The target is a membrane protein from Roseibacillus persicicus: MNTQGGNKLAQDVVIDGKLKFVDRLVFNGRLKGEITSEGALALQAQSLVEATITVKTVVIEGKVVGNVMATESARLLPSAVLIGNITTPSLTVDSGATFQGQATIGKPTLASK

The starting binder is an antibody Fv: VH: QVQLVQSGAEVKKPGASVKVSCRASGYTPTNVYDHWVRQAPGQGLEWMGWSNAKRGITNYTQKFQGRVTLTTDTSINTAYMELSRLRPDDTAVYYCARSRSVGGGSARLDPWGQGTLVTVSS VL: QSVLTQPPSASGSPGQSVTISCTGTSNDLPPDYLVSWYQHHPGKAPKLMIYENWIQASGVPDRFSGSKSGNTASLTVSGLQAEDEADYYCNSATRSGQVVFGGGTKLTVL

Folding the sequences together gives this model.
């Protein structure tokens, strides 16, 4: 069941597995596994994501441990913590964010695993 | 959940100063940006500046530099905007608003105060 | 003159959809910037409707949606209702923290 504003998963949500969405997701819970979409992901302040993330865009306010591939852009807001590598054509790391890993700036090459 | 309540309307003569207060109620974080935005009759929203009391910094648009002073009394969770050397074209509704961050192409203003009408006339 | 350009007016009939644009140059609204949208009824405080280009603020109906592609952000109001008649402003900020509002769009419900 879709809404025009996109899907929202609150801070009490816990997922162990693969999360796929089509267009938009606001996530504020805990996830271990992977997140895959051709759409936009917002990880809000209480989110804790231990995952490989492949999306079009991502805005991170919470904590991510794992590798991020954003085919269009990624933004780490001041409270964000990213531990892992990121590949994206456009990366913005706001003052106050923690990024520990390597950034590859360029269009990601999507490879089948 | 946080509410911003502003002081009442003011009528001033040209050359005077006005000081508008903006009191935050409810739970408030300490590291916030208090913005001031005005709207003159028939005009759009015009950003004037912000202050961050915890960081001890301010940022003003060049238009108001030298005439606006933004201060905060953290003991009563109140921000102040003082505009000096008032002119008739300073007649406007003045709003306070908050953000948790600013810059890098982003300013999310929420909540807003109810507005304070300042009328400047001879 | 704002560096963020909005049409000065827009209109639609009840039940229809209206899209309001907010455009800047690549310096003023690059792809990685995050736009917010505000509804302003005369005599009231502005109200945050959309933030981070597309996220609805708390209490905002789903019929308000946002998007951004390249240097243009858009606000779409679907299922138009009489109370949607208001002024609408986009905003952004420079990297150094100077806040910018678009010039505003007066939305009329016919």
């Amino acid at each position: 069941m879709n809404t025009q504003g996109g899907n929202k998963l609150a801070q009490d949500v816990v997922i162990d597995g693969k999360l796929k969405f089509v267009d938009r997701l606001v996530f504020n819970g805990r996830l271990k596994g992977e997140i895959t979409s051709e759409g936009a992901l917002a990880l809000q302040a209480q989110s804790l994501v231990e995952a490989t993330i492949t999306v079009k865009t991502v805005v991170i306010e919470g904590k991510v441990v794992g590798n991020v591939m954003a085919t269009e852009s990624a933004r780490l807001l001041p409270s964000a913590v990213l531990i892992g590598n990121i590949t994206t054509p456009s990366l913005t790391v706001d003052s106050g964010a923690t990024f520990q890993g390597q950034a590859t700036i360029g269009k990601p090459t999507l490879a089948s695993k | 959940q946080v509410q911003l309540v502003q002081s009442g309307a003011e009528v001033k003569k040209p050359g005077a100063s006005v000081k508008v207060s903006c009191r935050a109620s409810g739970y408030t974080p300490t590291n916030v940006y208090d913005h001031w935005v005005r709207q003159a009759p028939g005009q759009g929203l015009e950003w004037m500046g912000w202050s961050n009391a915890k960081r001890g910094i301010t940022n003003y648009t060049q238009k108001f530099q030298g005439r606006v002073t933004l201060t905060t009394d953290t003991s009563i969770n109140t921000a102040y905007m003082e505009l000096s050397r008032l002119r008739p074209d300073d007649t406007a509704v003045y709003y306070c608003a908050r953000s948790r961050s600013v810059g890098g192409g982003s300013a999310r203003l929420d909540p807003w105060g109810q507005g304070t009408l300042v009328t400047v006339s001879s | 003159q704002s560096v963020l350009t909005q049409p000065p007016s827009a209109s639609g009939s009840p039940g229809q959809s209206v899209t309001i644009s907010c455009t800047g140059t690549s310096n003023d609204l690059p792809p990685d910037y995050l736009v917010s949208w505000y509804q302003h009824h005369p005599g009231k405080a502005p109200k945050l409707m959309i933030y981070e280009n597309w996220i609805q603020a708390s209490g905002v109906p789903d019929r308000f949606s946002g998007s951004k592609s390249g240097n243009t952000a858009s606000l779409t109001v679907s299922g138009l209702q009489a109370e949607d008649e208001a002024d609408y402003y986009c905003n952004s900020a420079t990297r150094s923290g100077q806040v910018v509002f678009g010039g505003g769009t007066k939305l009329t419900v016919l």

Binder residues carry H: or L: for the heavy or light chain, target residues have no prefix, and numbering is sequential along each chain. Every structure and outcome here is computed, with no binding measured.

The site is a set of strands and adjoining loops. Nonpolar Val26, Ala40, Ala42 and Val59 lie among charged Lys8, Arg24, Glu61 and Arg75. The light chain covers much of this surface, while CDR-H3 reaches Arg75 and Pro78. Each variant is compared with the parent sequence, the best design up to that point.

## L:Leu34 and L:Trp54

What happens with L:Leu34→Ser and L:Trp54→Asp? The CDR-L1 leucine rests against Val59 and Arg75, and the CDR-L2 tryptophan covers Arg24, Val26, Ala40 and Ala42.

The pair is predicted to weaken binding greatly, and no reliable bound arrangement emerges. Small polar groups probably cover this surface poorly, though their separate effects are unknown.

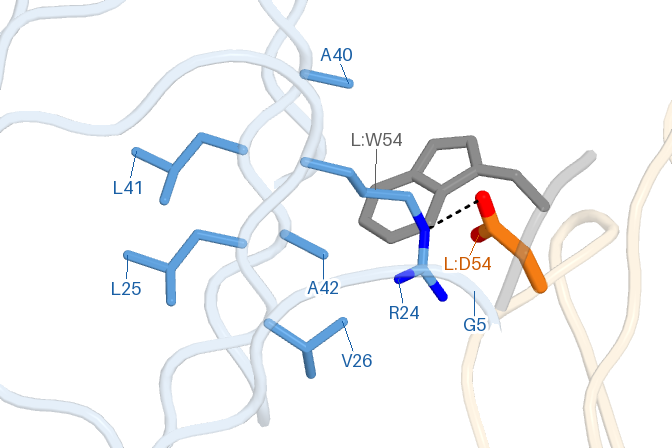
L:Trp54→Asp, with the old side chain gray, the new one orange, and target residues including Arg24, Val26 and Ala42 blue. Throughout, dashed lines are the polar contacts of just the one model drawn; the description keeps to bonds found in a majority of the models.

## Arginine at L:54

Can L:Trp54→Arg substitute for the ring spanning Arg24, Val26, Ala40 and Ala42?

This variant is a far poorer predicted binder, with an uncertain placement. Arginine likely brings unwelcome charge to a mostly nonpolar patch bordered by Arg24.

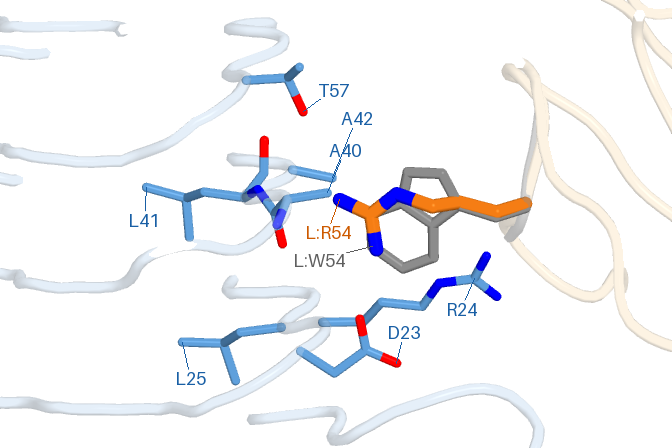
L:Trp54→Arg, overlaid on the parent pose near Arg24, Ala40 and Ala42.

## Tyrosine at L:54

What about L:Trp54→Tyr, which offers that same patch another aromatic ring?

The replacement is computed to be strongly unfavorable, leaving no dependable pose. Aromatic character alone seems insufficient, and the patch may need tryptophan's broader double ring.

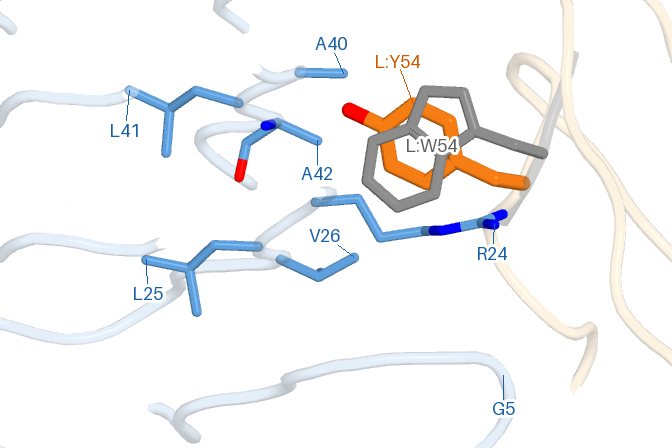
L:Trp54→Tyr beside Arg24, Val26, Ala40 and Ala42.

## L:Ile55 and L:Gln56

How does CDR-L2 respond to L:Ile55→Trp and L:Gln56→Tyr? The isoleucine contacts Val26 and Ala42, while the glutamine's backbone hydrogen-bonds to Lys8.

Together they are predicted to diminish binding sharply. The new contacts cannot be assigned, but two bulky rings may crowd a loop already close to the target.

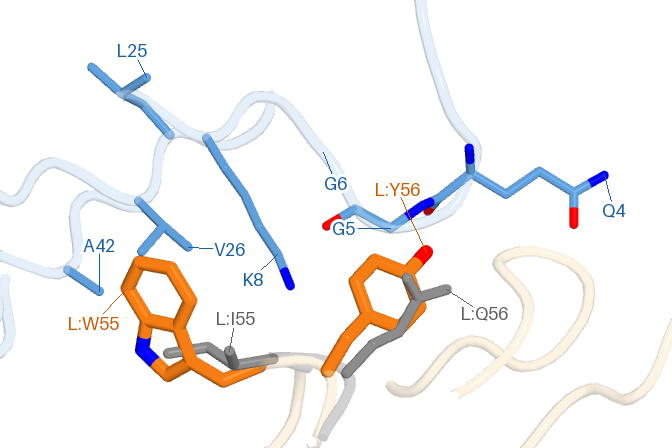
L:Ile55→Trp and L:Gln56→Tyr, overlaid on the parent pose near Lys8, Val26 and Ala42.

## Leucine at L:55

Does L:Ile55→Leu matter, given that it only moves a branch in the side chain touching Val26 and Ala42?

It is predicted to weaken binding. Leucine keeps Ala42 but loses Val26, the binder shifts, and the hydrogen bond from L:Tyr51 to Gln44 disappears. Shape appears to matter here as well as hydrophobicity.

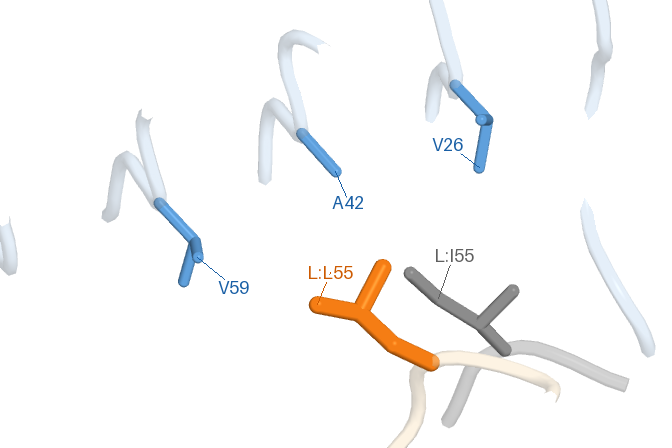
L:Ile55→Leu beside Val26, Ala42 and Val59.

## H:Thr30, H:Arg108 and L:Leu34

What comes of combining H:Thr30→Pro, H:Arg108→Tyr and L:Leu34→Tyr? The CDR-H1 threonine has no lasting target contact, the CDR-H3 arginine grazes Glu61, and the leucine meets Val59 and Arg75.

The combination is predicted to boost binding and becomes the parent sequence. L:Tyr34 lies against Arg75, H:Tyr108 brushes Leu77, and H:Pro30 stays unengaged. The binder shifts, bringing H:Arg100 onto Pro78 and forming hydrogen bonds from H:Ser101 to Asp94 and L:Tyr51 to Glu61, while those to Arg75, Thr92 and Gln44 are lost. Tyrosine's ring may suit Arg75's flat charged group, but no single replacement can take the credit.

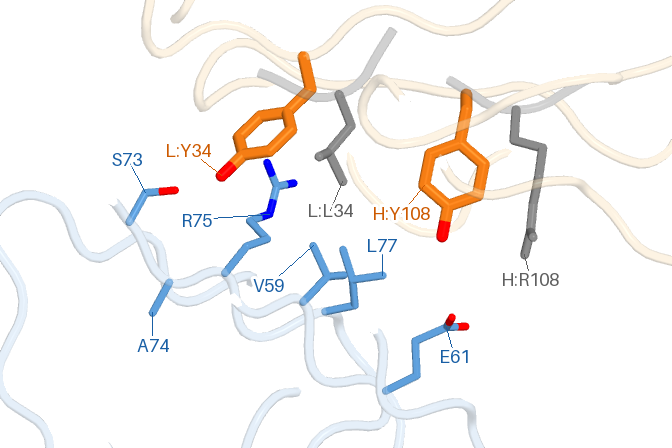
L:Leu34→Tyr and H:Arg108→Tyr with Val59, Glu61, Arg75 and Leu77.

## H:Arg100 and H:Ser106

How do H:Arg100→Asp and H:Ser106→Trp fare in CDR-H3? The arginine leans on Pro78, and the serine only skims Arg75.

They are predicted to be very harmful, and the binder has no well-defined placement. Lost reach toward Pro78 or crowding near Arg75 could be responsible.

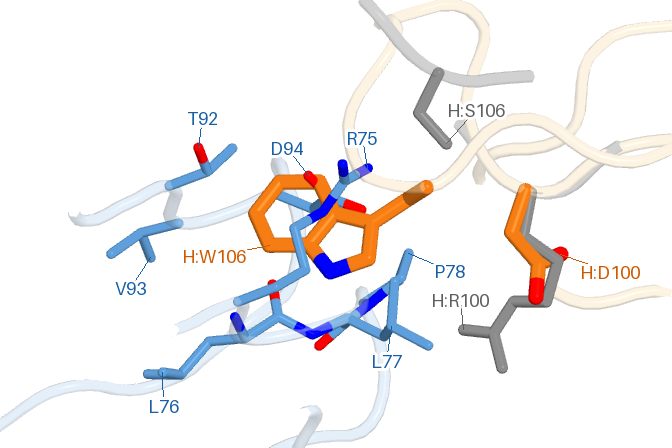
H:Arg100→Asp and H:Ser106→Trp, overlaid on the parent pose near Arg75, Pro78 and Asp94.

## H:Arg100 and L:Glu52

What if H:Arg100→Val accompanies L:Glu52→Arg? The original arginine contacts Pro78, while the CDR-L2 glutamate touches Val59 and Leu77 and forms a salt bridge with Arg75.

The result is a much poorer predicted binder with no trustworthy pose. Reversing the charge beside Arg75 plausibly turns attraction into repulsion, although the valine may contribute.

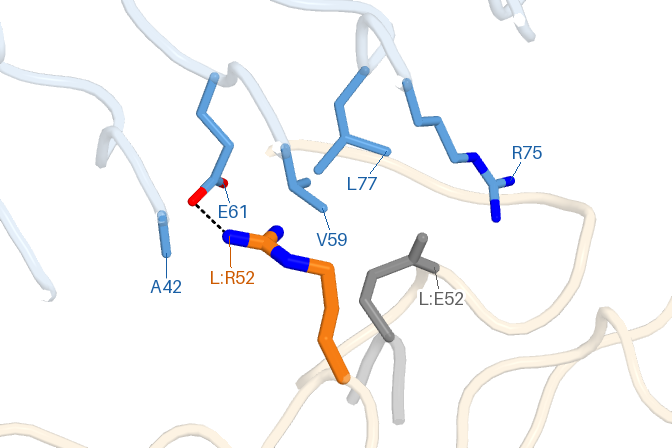
L:Glu52→Arg among Val59, Glu61, Arg75 and Leu77.

## H:Gly103 and H:Gly104

What do side chains do in CDR-H3 with H:Gly103→Glu and H:Gly104→His? The first glycine makes no consistent contact, and the second just reaches Arg75.

This pair is predicted to strengthen binding, and both are carried forward. H:Glu103 hydrogen-bonds to the side chain and backbone of Ser95. H:His104 settles against Thr92 and Asp94, hydrogen-bonding to the latter. Elsewhere, L:Tyr51 regains Gln44 and the backbone of L:Val60 bonds to Lys8. These additions apparently outweigh placing H:Glu103 near the similarly charged Asp94.

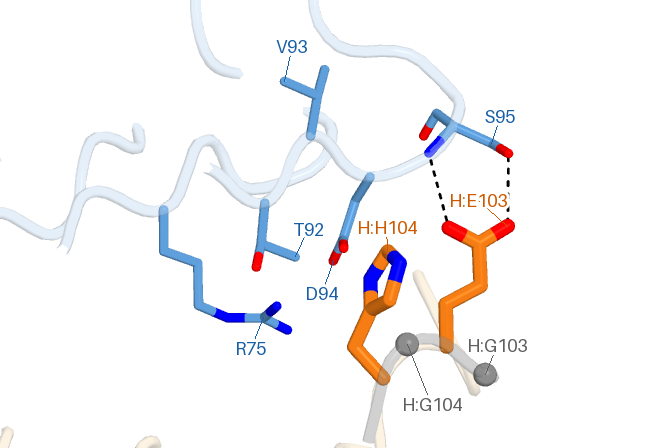
H:Gly103→Glu and H:Gly104→His beside Thr92, Asp94 and Ser95.

## H:Arg100 and L:Tyr51

What follows from H:Arg100→Asp with L:Tyr51→Arg? H:Arg100 sits against Pro78, while the framework tyrosine lies against Glu61 and hydrogen-bonds to it and Gln44.

The variant is computed to be highly unfavorable. L:Arg51 forms a salt bridge with Glu61 but lacks the Gln44 bond, and H:Asp100 scarcely reaches Pro78. Despite new CDR-H3 bonds to Arg75, H:His104 loses its bond to Asp94 and L:Glu52 its packing against Arg75 and Leu77. The gains probably cannot repay these scattered losses.

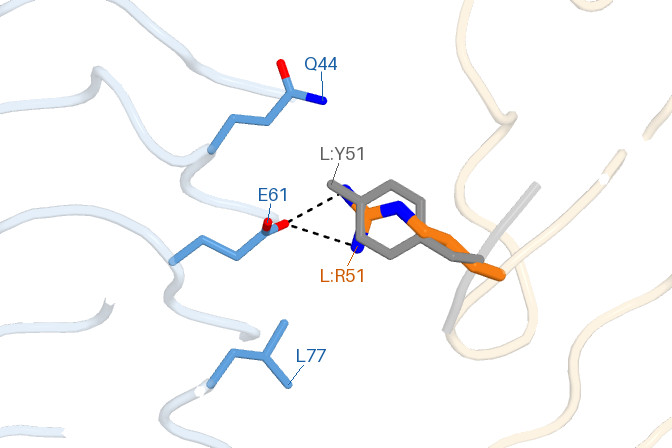
L:Tyr51→Arg with Gln44, Glu61 and Leu77.

## Leucine at L:51

How does L:Tyr51→Leu behave alone, replacing the partner of Gln44 and Glu61?

It is predicted to diminish binding severely, with the pose left unresolved. Leucine's side chain cannot form hydrogen bonds, which suggests that tyrosine's hydroxyl and the ring positioning it are important.

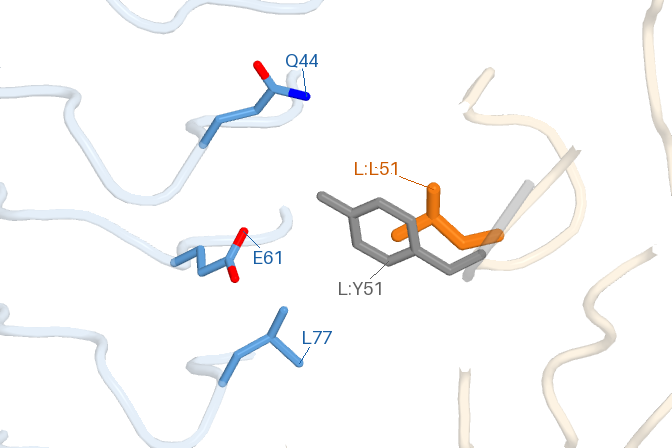
L:Tyr51→Leu near Gln44, Glu61 and Leu77.

## Arginine at H:101

What is the effect of H:Ser101→Arg, where the CDR-H3 serine touches Pro78 and hydrogen-bonds to Asp94?

The replacement is predicted to be harmful. Arginine makes a salt bridge with Asp94 but approaches positive Arg75, and H:Glu103 loses its bonds to Ser95. Those costs seem to exceed the gains, which include new light-chain hydrogen bonds to Arg75 and Lys8.

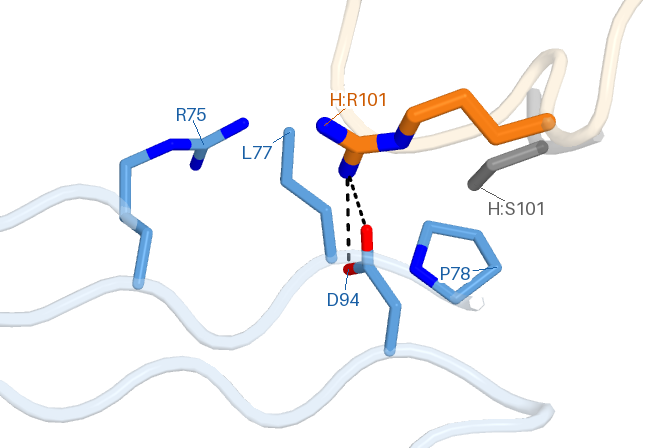
H:Ser101→Arg among Arg75, Pro78 and Asp94.

## Arginine at H:108

What does H:Tyr108→Arg do, restoring the starting residue where tyrosine lightly contacts Glu61 and Leu77?

It is predicted to be helpful and joins the parent sequence. Arginine now forms a salt bridge with Glu61, which it originally only grazed, perhaps because the binder has since shifted. A residue carried along in a favorable group can thus be worth retesting alone.

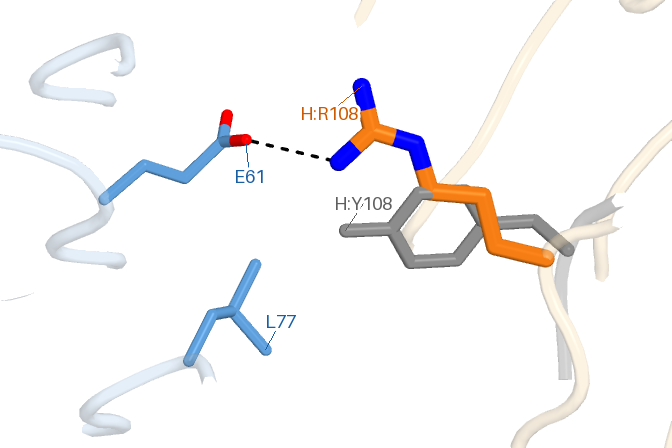
H:Tyr108→Arg beside Glu61 and Leu77.

## L:Tyr34 and L:Glu52

How does Arg75 receive L:Tyr34→Glu and L:Glu52→Asp? Both existing residues lie against it, and L:Glu52 also supplies a salt bridge to it and touches Leu77.

The pair is predicted to weaken binding greatly. Both new side chains make only glancing contacts, and CDR-H3 loses some of its hold on Asp94. Negative charge near Arg75 seems insufficient without suitable reach and shape.

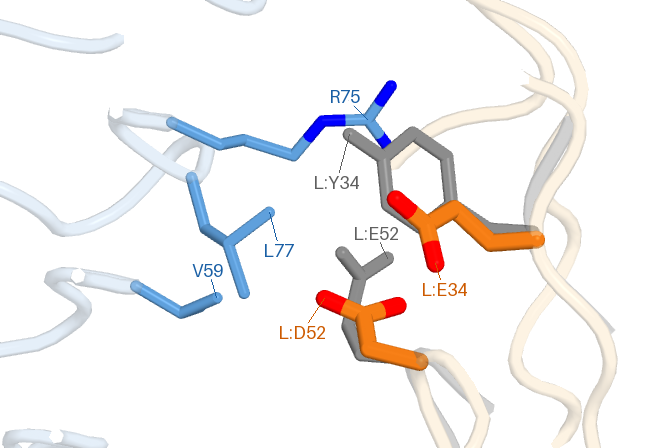
L:Tyr34→Glu and L:Glu52→Asp with Val59, Arg75 and Leu77.

## What this target wants

The best design overall carries H:Thr30→Pro, H:Gly103→Glu, H:Gly104→His and L:Leu34→Tyr. It is a far better predicted binder than the start, with a confidently modelled interface.

Its sequence is: VH: QVQLVQSGAEVKKPGASVKVSCRASGYTPPNVYDHWVRQAPGQGLEWMGWSNAKRGITNYTQKFQGRVTLTTDTSINTAYMELSRLRPDDTAVYYCARSRSVEHGSARLDPWGQGTLVTVSS VL: QSVLTQPPSASGSPGQSVTISCTGTSNDLPPDYYVSWYQHHPGKAPKLMIYENWIQASGVPDRFSGSKSGNTASLTVSGLQAEDEADYYCNSATRSGQVVFGGGTKLTVL

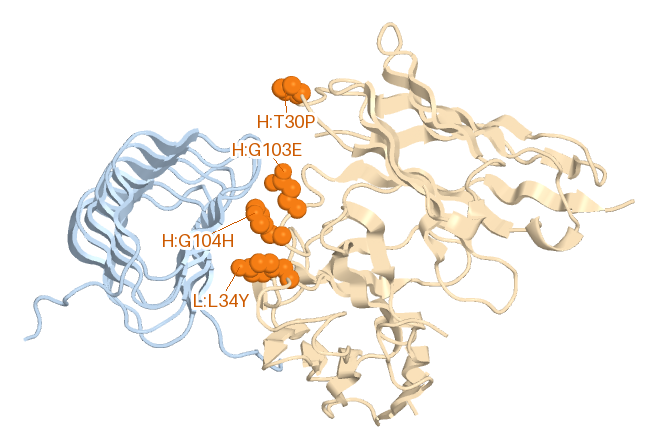
The final complex, with the target pale blue, the binder pale orange, and side chains that differ from the start as orange spheres.

On the light chain, the predictions favor broad tryptophan at L:54 and beta-branched isoleucine at L:55 over the nonpolar patch around Ala42. They also favor tyrosine at L:51 linking Gln44 and Glu61 and, judging from combined replacements, tyrosine at L:34 and glutamate at L:52 against Arg75.

In CDR-H3, they favor long arginine at H:100 against Pro78, small serine at H:101 by Asp94, and arginine at H:108 paired with Glu61. Hydrogen-bonding glutamate and histidine at H:103 and H:104 together engage Thr92, Asp94 and Ser95.

The predictions argue against shrinking L:Trp54, enlarging L:55 and L:56 together, placing positive charge beside Arg75, or trading well-placed hydrogen bonds for a salt bridge.